# Antibody design against a DUF4298 domain-containing protein

The target, a DUF4298 domain-containing protein from Novacetimonas (residues unprefixed): MSSLDETFEQMQQFNRSLEEFSDVLSSTLVELTRFHDEAMAAWDNDQSSMRYNASWQELSEALNLWSTQDAPAYREFIAEKLAILEEYMEAGQ

The starting antibody Fv (heavy chain H:, light chain L:, each numbered sequentially): VH: QVQLKQSGPGLVQPSQSLSITCTVSGFSLTNYNVHWVRQSPGKGLEWLGVILADGSTTYNTPFTSRLSINKDNSKSQVFFKMNSLQSNDTAIYYCARSILSGSWYLDYWGQGTLVTVSA VL: DILLTQSPVILSVSPGERVSFSCRASQSILEYLHWYQQRTNGSPRLLIKYVDELESGIPSRFSGSGSGTDFTLSINSVESEDIADYYCQQSLDSPLTFGAGTKLELK

A model of the two together, with the target as the first chain:
Amino acid sequence: MSSLDETFEQMQQFNRSLEEFSDVLSSTLVELTRFHDEAMAAWDNDQSSMRYNASWQELSEALNLWSTQDAPAYREFIAEKLAILEEYMEAGQ
Amino acid sequence: QVQLKQSGPGLVQPSQSLSITCTVSGFSLTNYNVHWVRQSPGKGLEWLGVILADGSTTYNTPFTSRLSINKDNSKSQVFFKMNSLQSNDTAIYYCARSILSGSWYLDYWGQGTLVTVSA
Amino acid sequence: DILLTQSPVILSVSPGERVSFSCRASQSILEYLHWYQQRTNGSPRLLIKYVDELESGIPSRFSGSGSGTDFTLSINSVESEDIADYYCQQSLDSPLTFGAGTKLELK
């Protein structure tokens, strides 16, 4: 009961923190993409700029995937578990 | 002044091949990517594929077996070839440019080539 | 593939009115959303990149907003030269995809 209430609250806090982190990461990633575009435009294209661009694309793809799929999926998972826990707590009143 | 100029309109018989040349000026094909997009009443704007500055290509999945994009950097030309055309391939075909990075917005477009595949 | 749904299909307005175009993505595309104008018999023309960044030479009466899944293109005072079809396009993931477009016409 006190332990279950604490668990529920901590899971809610975790889920809110994950949402806040995801929002900051997403906006920062798009801004970094704009700066990368400017850097590539200013760079004479050569083997070094092509390697830099390929490395950035690998990194940005991973971060974009996490931001648009993995983080939302995990938040949905947590929300589902919170709903189950809440029903359990209400049933044991 | 950035321009993409395409070869003229085409009438194509069923099961024949389509070839379009996109001649660019005002930029180098070693510094920009060139995309192909078609527009039809049934499917609207449809991305077909891209040839990257380094010469590598990516095609939209439905077209991988019949689409080929090549280029000649020294002539500033991109070559689009699509085989086995059918009536539902009737569309306006565009070449369009994007910057080198992975966020592809198409900042300059060719004038379009109307391709009609007789029924 | 990421589906972009534009609404409405047709907008009919009087000159000088404010108009807004809606684009909704089937999943979050962050801010990787771009807008194009296509006049009759013309090629598409890039208007706005990254949701809200006006392309060089585009009049300031055009603006964009949104993030994630819901995006809006606005013209704050429609002029006769704005008669065209308008398309959104996402660049988060391959293949690049476009909305079906919204036709702007004058009454």

All structures and outcomes here are computed predictions, untested by experiment.

## Round 1: H:Tyr105→Trp, L:Leu30→Ile

What do a larger CDR-H3 ring and a rebranched CDR-L1 side chain do?

Prediction: The pair is expected to enhance affinity and becomes the current lead. L:Ile30 keeps leucine's packing on Thr68 and adds Ser26, while H:Trp105, like the tyrosine, only grazes Asp37. H:Ser101 trades packing on Asp37 for a backbone hydrogen bond to Asn53. Either change could be responsible.

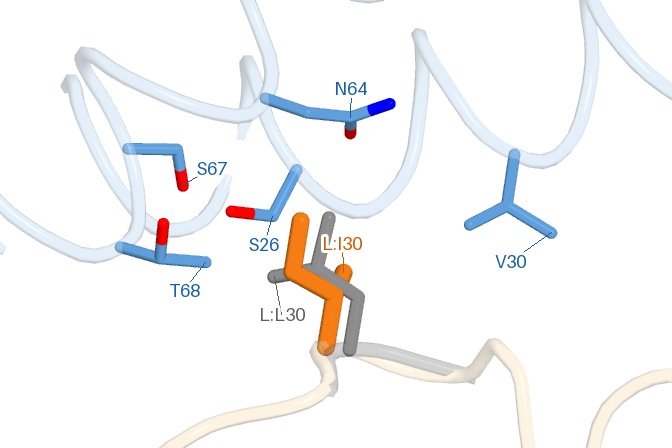
L:Leu30→Ile near Ser26 and Thr68, with the old side chain gray, the new orange and target residues blue. Throughout, dashed lines are the polar contacts of just the one model drawn; the text goes by what most predictions agree on, which may be fewer bonds.

## Round 2: L:Ser28→Leu, L:Tyr32→Phe, L:Leu92→Asn

What if CDR-L1 becomes greasier and CDR-L3 more polar?

Prediction: This variant outperforms in silico, and all three changes stay. L:Leu28 packs against Thr68, which serine only brushed. Without its hydroxyl, L:Phe32 leaves Asn64, keeps Val30 and packs against Leu29 and Thr33. L:Asn92 replaces packing on Asn64 and Thr68 with a hydrogen bond to Asn64, plausibly taking over the tyrosine's polar role.

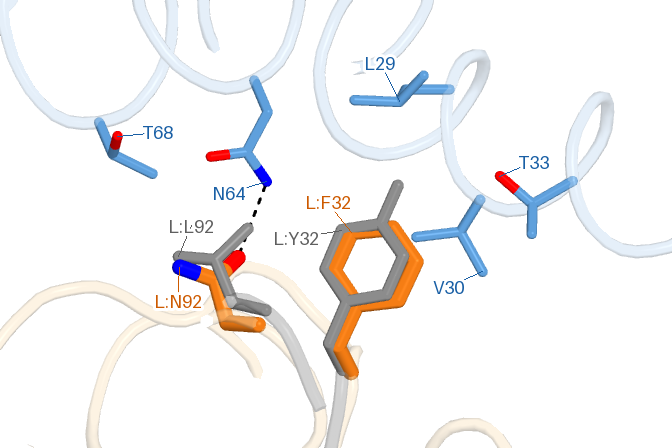
L:Tyr32→Phe and L:Leu92→Asn with Leu29, Val30, Thr33 and Asn64.

## Round 3: H:Leu100→Asp, L:Glu31→Lys, L:Val51→Ala

What follows from adding a CDR-H3 acid, reversing a CDR-L1 charge and trimming CDR-L2?

Prediction: Modelled binding is greatly reduced, and the antibody docks differently. H:Asp100 leaves leucine's partners, Met40 and Asn45, and skims Glu87. L:Lys31 moves from Val30 to Ser3 and Leu4, while L:51 has no steady contact either way. Altered charges may disfavor the original placement.

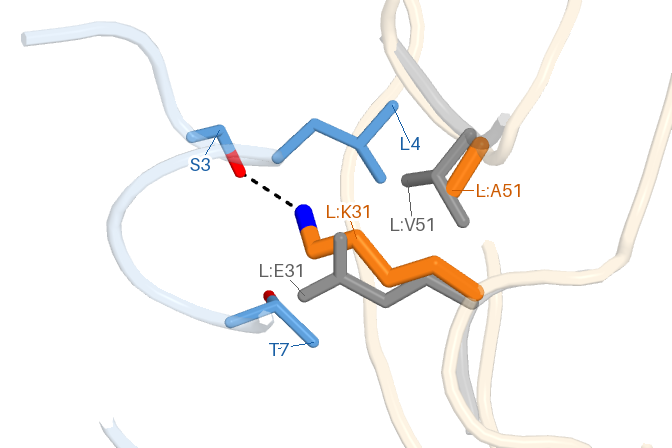
L:Glu31→Lys and L:Val51→Ala with Ser3, Leu4 and Thr7, the old binder overlaid on the new pose.

## Round 4: H:Ser101→Leu, H:Gly102→Leu, H:Ser103→Ala

How does a more hydrophobic CDR-H3 fare?

Prediction: It underperforms badly in silico, with no reliable placement. In the current lead both serines hydrogen-bond to Asp37, and the glycine brushes Gln57. Losing the hydroxyls probably deprives Asp37 of partners, and the leucines may crowd the loop.

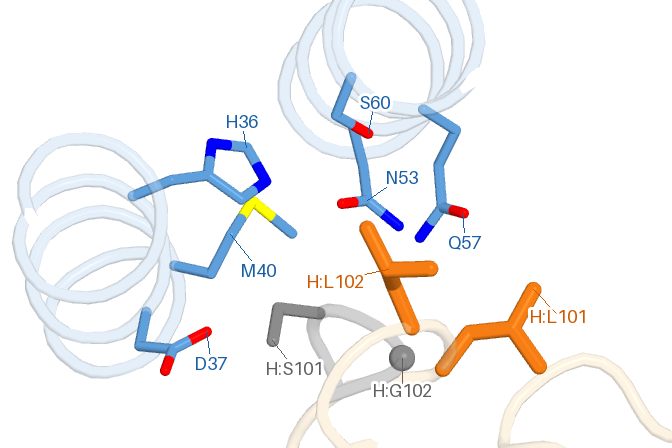
H:Ser101→Leu and H:Gly102→Leu overlaid on the earlier pose, near Asp37, Met40 and Gln57.

## Round 5: H:Thr30→Ser, H:Ile99→Tyr, H:Leu100→Phe

What about CDR-H3 aromatics with a smaller CDR-H1 residue?

Prediction: They are expected to reduce affinity. H:Ser30 retains the backbone hydrogen bond to Asn45, and H:Phe100 adds Asn53 to leucine's Met40 and Asn45 contacts. H:Tyr99, however, rests on Ala41 instead of Asp37, a shift that may outweigh the extra packing.

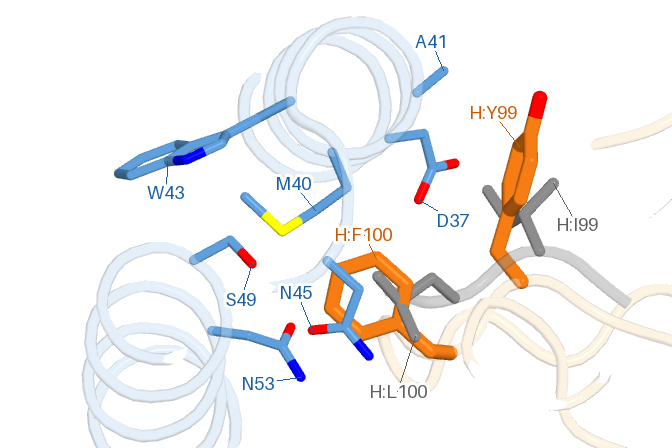
H:Leu100→Phe and H:Ile99→Tyr among Asp37, Met40, Ala41 and Asn45.

## Round 6: H:Leu100→Phe, L:Leu28→Phe, L:Tyr50→Thr

What happens when CDR-H3 and CDR-L1 gain rings and CDR-L2 gives one up?

Prediction: Computed binding weakens sharply, and no convincing complex forms. The leucines covered Met40, Asn45 and Thr68. L:Tyr50 lay across Val30, Thr33 and Arg34 and hydrogen-bonded to Asp37, a span probably beyond threonine.

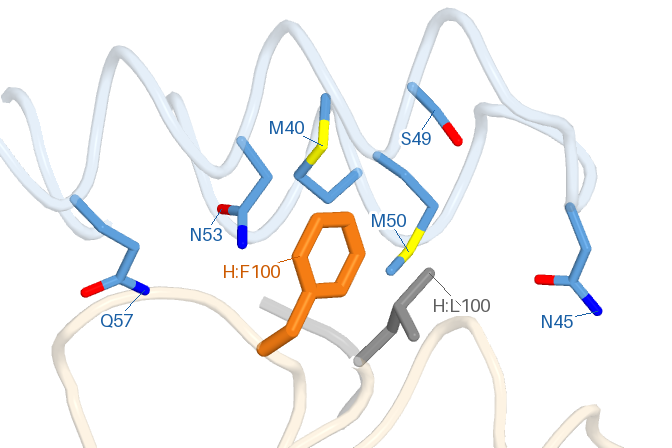
H:Leu100→Phe beside Met40, Asn45 and Asn53.

## Round 7: H:Leu100→Asp, L:Glu53→Asp

How does the CDR-H3 aspartate behave alongside a shorter CDR-L2 acid?

Prediction: The pair is expected to reduce affinity greatly. The antibody relocates, with H:Asp100 again near Glu87 rather than Met40 and Asn45. L:Asp53 hydrogen-bonds to Tyr88, whereas glutamate formed a salt bridge with Arg34. Disturbing both anchors together may explain the move.

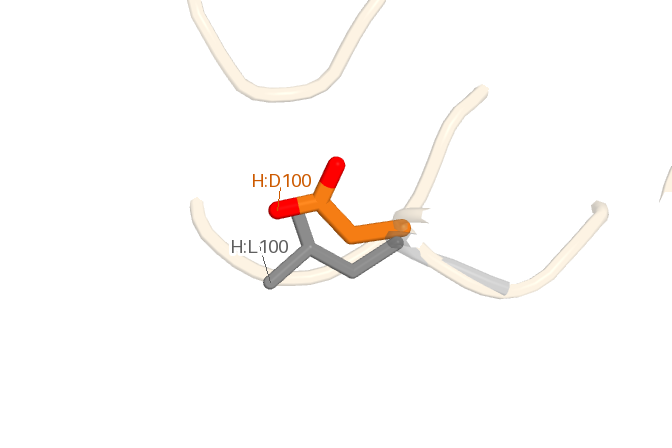
H:Leu100→Asp, with the old binder superimposed on the new pose.

## Round 8: H:Leu52→Gln, H:Leu100→Asp, H:Ser103→Arg

And if that aspartate comes with a CDR-H3 arginine and a CDR-H2 glutamine?

Prediction: The trio is predicted to strengthen binding and becomes the current lead. H:Arg103 gives up serine's bond to Asp37 but packs against Thr33 and Asn64, hydrogen-bonds to Ser60 and forms a salt bridge with Glu61. H:Asp100 swaps leucine's packing for a hydrogen bond to Asn45 and a backbone one to Asn53. H:52 still has no steady contact.

Elsewhere, H:Asn31 gains a hydrogen bond to Asp44, H:Trp105 gains one to Asp37, and L:Tyr50 packs against Asp37, while H:Ser101 releases Met40 and Gln57. Arginine's reach and charge may hold the loop where aspartate is useful, though its effect is not isolated.

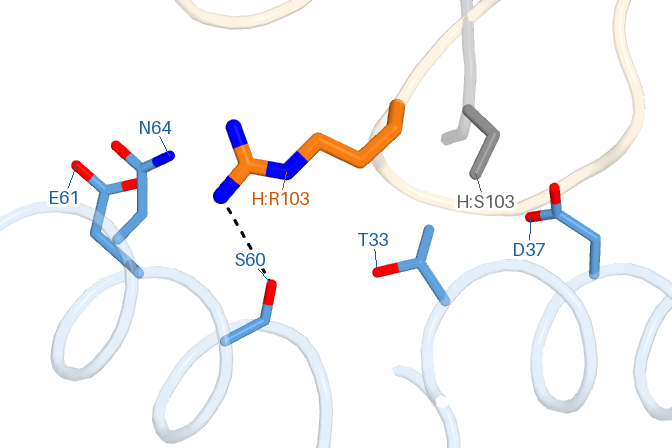
H:Ser103→Arg among Thr33, Asp37, Ser60, Glu61 and Asn64.

## Round 9: H:Gly102→Leu, L:Leu28→Phe, L:Tyr50→Pro

What does a CDR-L2 proline do, with added bulk in CDR-H3 and CDR-L1?

Prediction: Expected affinity falls steeply, leaving no dependable pose. Proline cannot reproduce tyrosine's broad packing or its hydrogen bond to Asp37. Replacing glycine near Gln57, or leucine against Thr68 and Pro72, may also contribute.

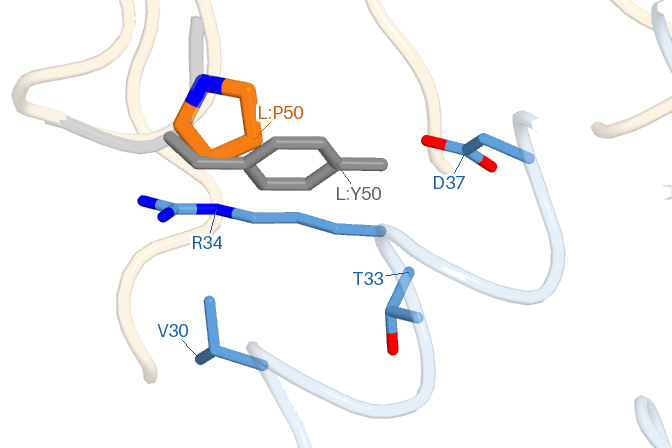
L:Tyr50→Pro placed on the earlier pose, beside Val30, Thr33, Arg34 and Asp37.

## Round 10: H:Thr30→Ser, H:Asn31→Ile, L:Ile30→Tyr, L:Glu53→Asp

What comes of changing CDR-H1, CDR-L1 and CDR-L2 together?

Prediction: The design falls far behind the current lead in silico, its placement uncertain. H:Ile31 cannot make asparagine's hydrogen bond to Asp44, and L:Tyr30 may be too bulky between Ser26 and Thr68. The subtler changes affect residues that held Asn45 and Arg34, so the cause remains open.

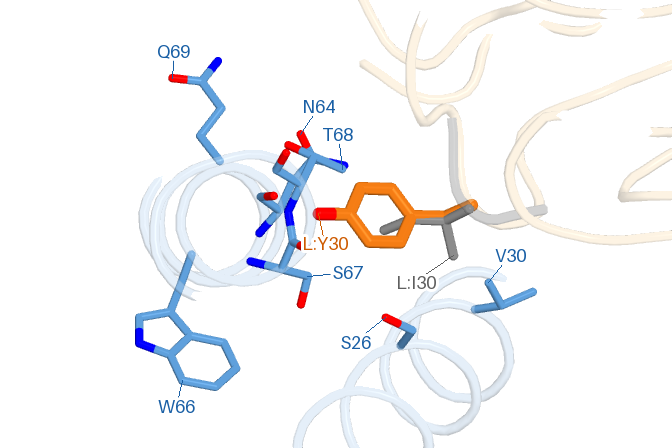
L:Ile30→Tyr superimposed on the earlier pose, near Ser26 and Thr68.

## Round 11: H:Asn31→Gly, H:Asp100→Pro, L:Tyr50→Phe, L:Phe32→Trp

How does removing polar groups while enlarging the CDR-L1 ring play out?

Prediction: Modelled binding is much reduced. L:Trp32 keeps phenylalanine's packing and adds a hydrogen bond to Asn64. But H:Gly31 loses Asp44, H:Pro100 loses Asn45, and L:Phe50 loses Val30 and Asp37. The bonds from H:Arg103 to Ser60 and H:Trp105 to Asp37 vanish too. The local gain apparently cannot repay this polar network.

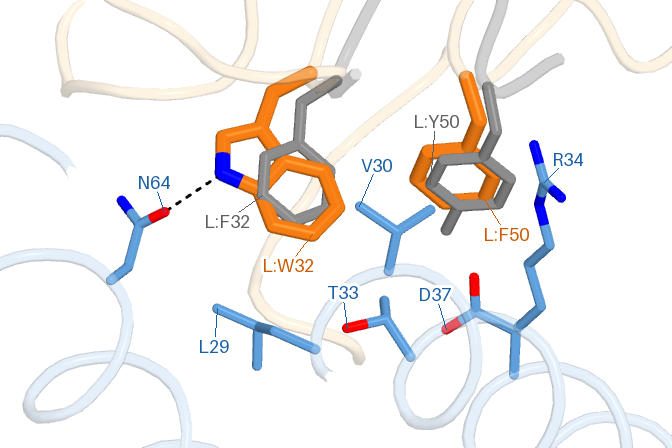
L:Phe32→Trp and L:Tyr50→Phe with Thr33, Arg34, Asp37 and Asn64.

## Round 12: H:Ile99→His, L:Glu31→Asp, L:Asn92→His

What about histidines in both CDR3 loops and a shorter CDR-L1 acid?

Prediction: These changes are predicted to weaken binding severely, and no clear pose emerges. Previously H:Ile99 packed against Asp37, L:Glu31 against Val30, and L:Asn92 hydrogen-bonded to Asn64. The replacements may have unsuitable shape or reach, but the contacts cannot say which matters.

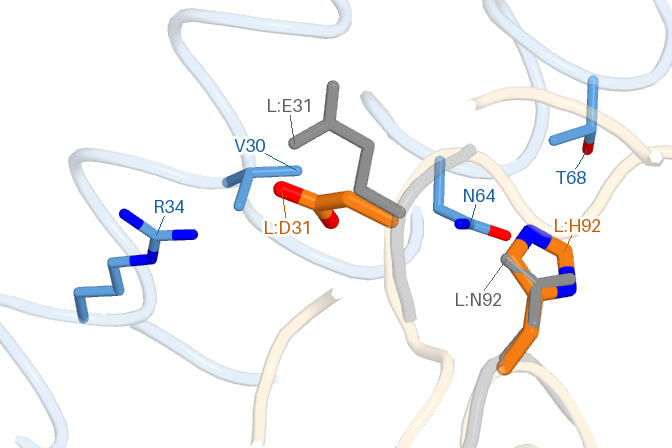
L:Asn92→His and L:Glu31→Asp laid over the earlier pose, with Val30, Arg34 and Asn64.

## Round 13: H:Asn31→Arg, L:Leu28→Val, L:Tyr50→Asp

What if CDR-H1 and CDR-L2 gain charges while a CDR-L1 residue shrinks?

Prediction: The variant underperforms heavily in silico, without a trustworthy placement. Arginine near Asp44 and aspartate near Arg34 look complementary. However, L:Asp50 removes the ring and would put an acid beside Asp37, and L:Val28 may fall short of Thr68 and Pro72.

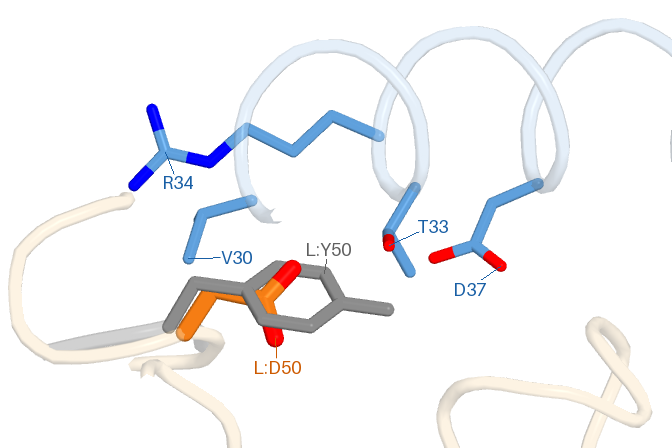
L:Tyr50→Asp overlaid on the earlier pose, near Arg34 and Asp37.

## Round 14: H:Asn31→His, H:Asp100→Leu

What happens when leucine returns to CDR-H3, alongside a CDR-H1 histidine?

Prediction: Computed binding is reduced. H:Leu100 regains packing on Met40 and Asn45 but forfeits aspartate's hydrogen bond to Asn45. H:His31 holds the Asn45 backbone yet loses Asp44, and L:Tyr50 slips off Val30. In this setting, the target loop seems to favor hydrogen bonding over packing.

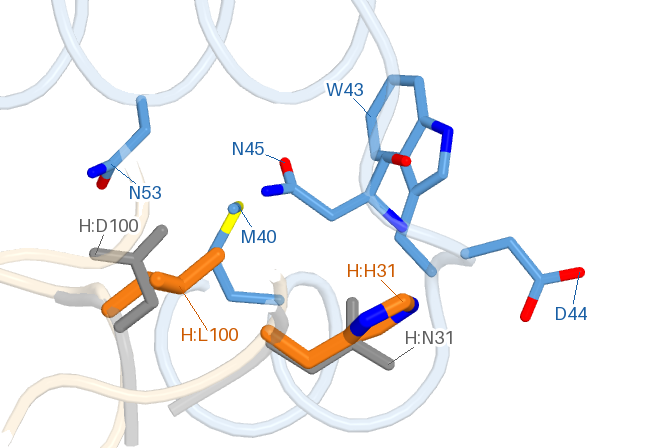
H:Asp100→Leu and H:Asn31→His beside Met40, Asp44 and Asn45.

## Round 15: L:Val51→Ala, L:Asp52→Gln, L:Glu53→Asp, L:Glu55→Leu

How does a less acidic CDR-L2 fare?

Prediction: It is expected to enhance affinity, and all four changes are kept. L:Gln52 surrenders a salt bridge to Arg34, but L:Asp53 retains its own and adds packing, and L:Glu31 forms another. The shorter L:Asp53 also lacks glutamate's close approach to Glu38, possibly easing repulsion. H:Asp100 gains packing on Met40, while L:Tyr50 loses Val30 and its backbone bond to Arg34. L:51 and L:55 make no steady contacts before or after.

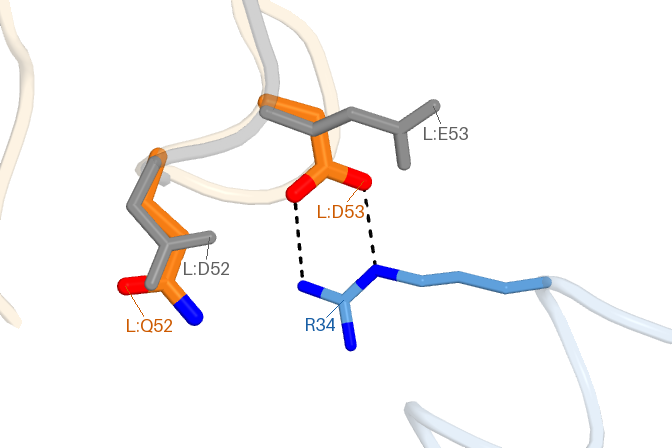
L:Glu53→Asp and L:Asp52→Gln beside Arg34.

## Round 16: H:Asp100→Ile, H:Ser101→Asn, L:Phe32→Asn

What do a CDR-H3 isoleucine and asparagines in CDR-H3 and CDR-L1 bring?

Prediction: Modelled binding drops sharply, with no well-defined complex. H:Ile100 lacks aspartate's means of bonding to Asn45, H:Asn101 may fit Asp37 less well than serine, and L:Asn32 removes the ring covering Leu29, Val30 and Thr33.

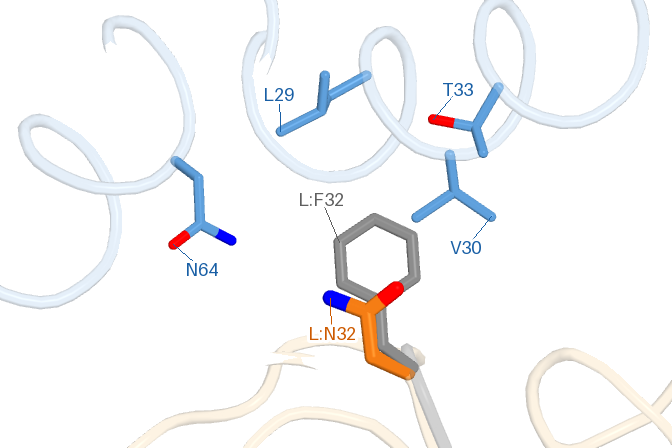
L:Phe32→Asn placed on the earlier pose, near Leu29, Val30 and Thr33.

## What this target wants from a binder

The best design combines rounds 1, 2, 8 and 15. It far outperforms the start in silico and has a confidently predicted interface.

Its sequence: VH: QVQLKQSGPGLVQPSQSLSITCTVSGFSLTNYNVHWVRQSPGKGLEWLGVIQADGSTTYNTPFTSRLSINKDNSKSQVFFKMNSLQSNDTAIYYCARSIDSGRWWLDYWGQGTLVTVSA VL: DILLTQSPVILSVSPGERVSFSCRASQLIIEFLHWYQQRTNGSPRLLIKYAQDLLSGIPSRFSGSGSGTDFTLSINSVESEDIADYYCQQSNDSPLTFGAGTKLELK

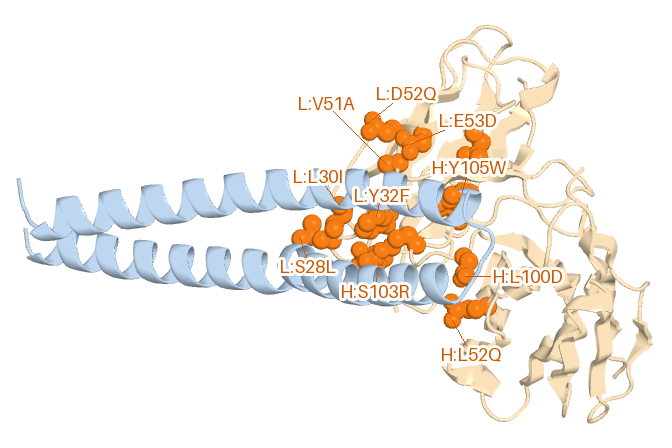
The final complex, target pale blue and binder pale orange, with side chains that differ from the start as orange spheres.

The predictions favor hydrogen-bond donors around Asp37, namely H:Ser101, H:Trp105 and L:Tyr50, with H:Ile99 packing alongside. They favor compact polar residues at H:31 and H:100 for the Asp44–Asn45 loop, and at L:92 for Asn64. A long cation at H:103 suits Glu61, and acids at L:31 and L:53 suit Arg34. Hydrophobic side chains fit CDR-L1: aliphatic at L:28 and L:30 against Thr68, aromatic at L:32 against Leu29 and Val30.

The predictions disfavor replacing L:Tyr50 or H:Asn31, putting rings at H:99, or making H:101–103 hydrophobic. These lessons come from grouped changes, and context matters: H:Asp100 and L:Asp53 each appear both in poorly performing variants and in the best design.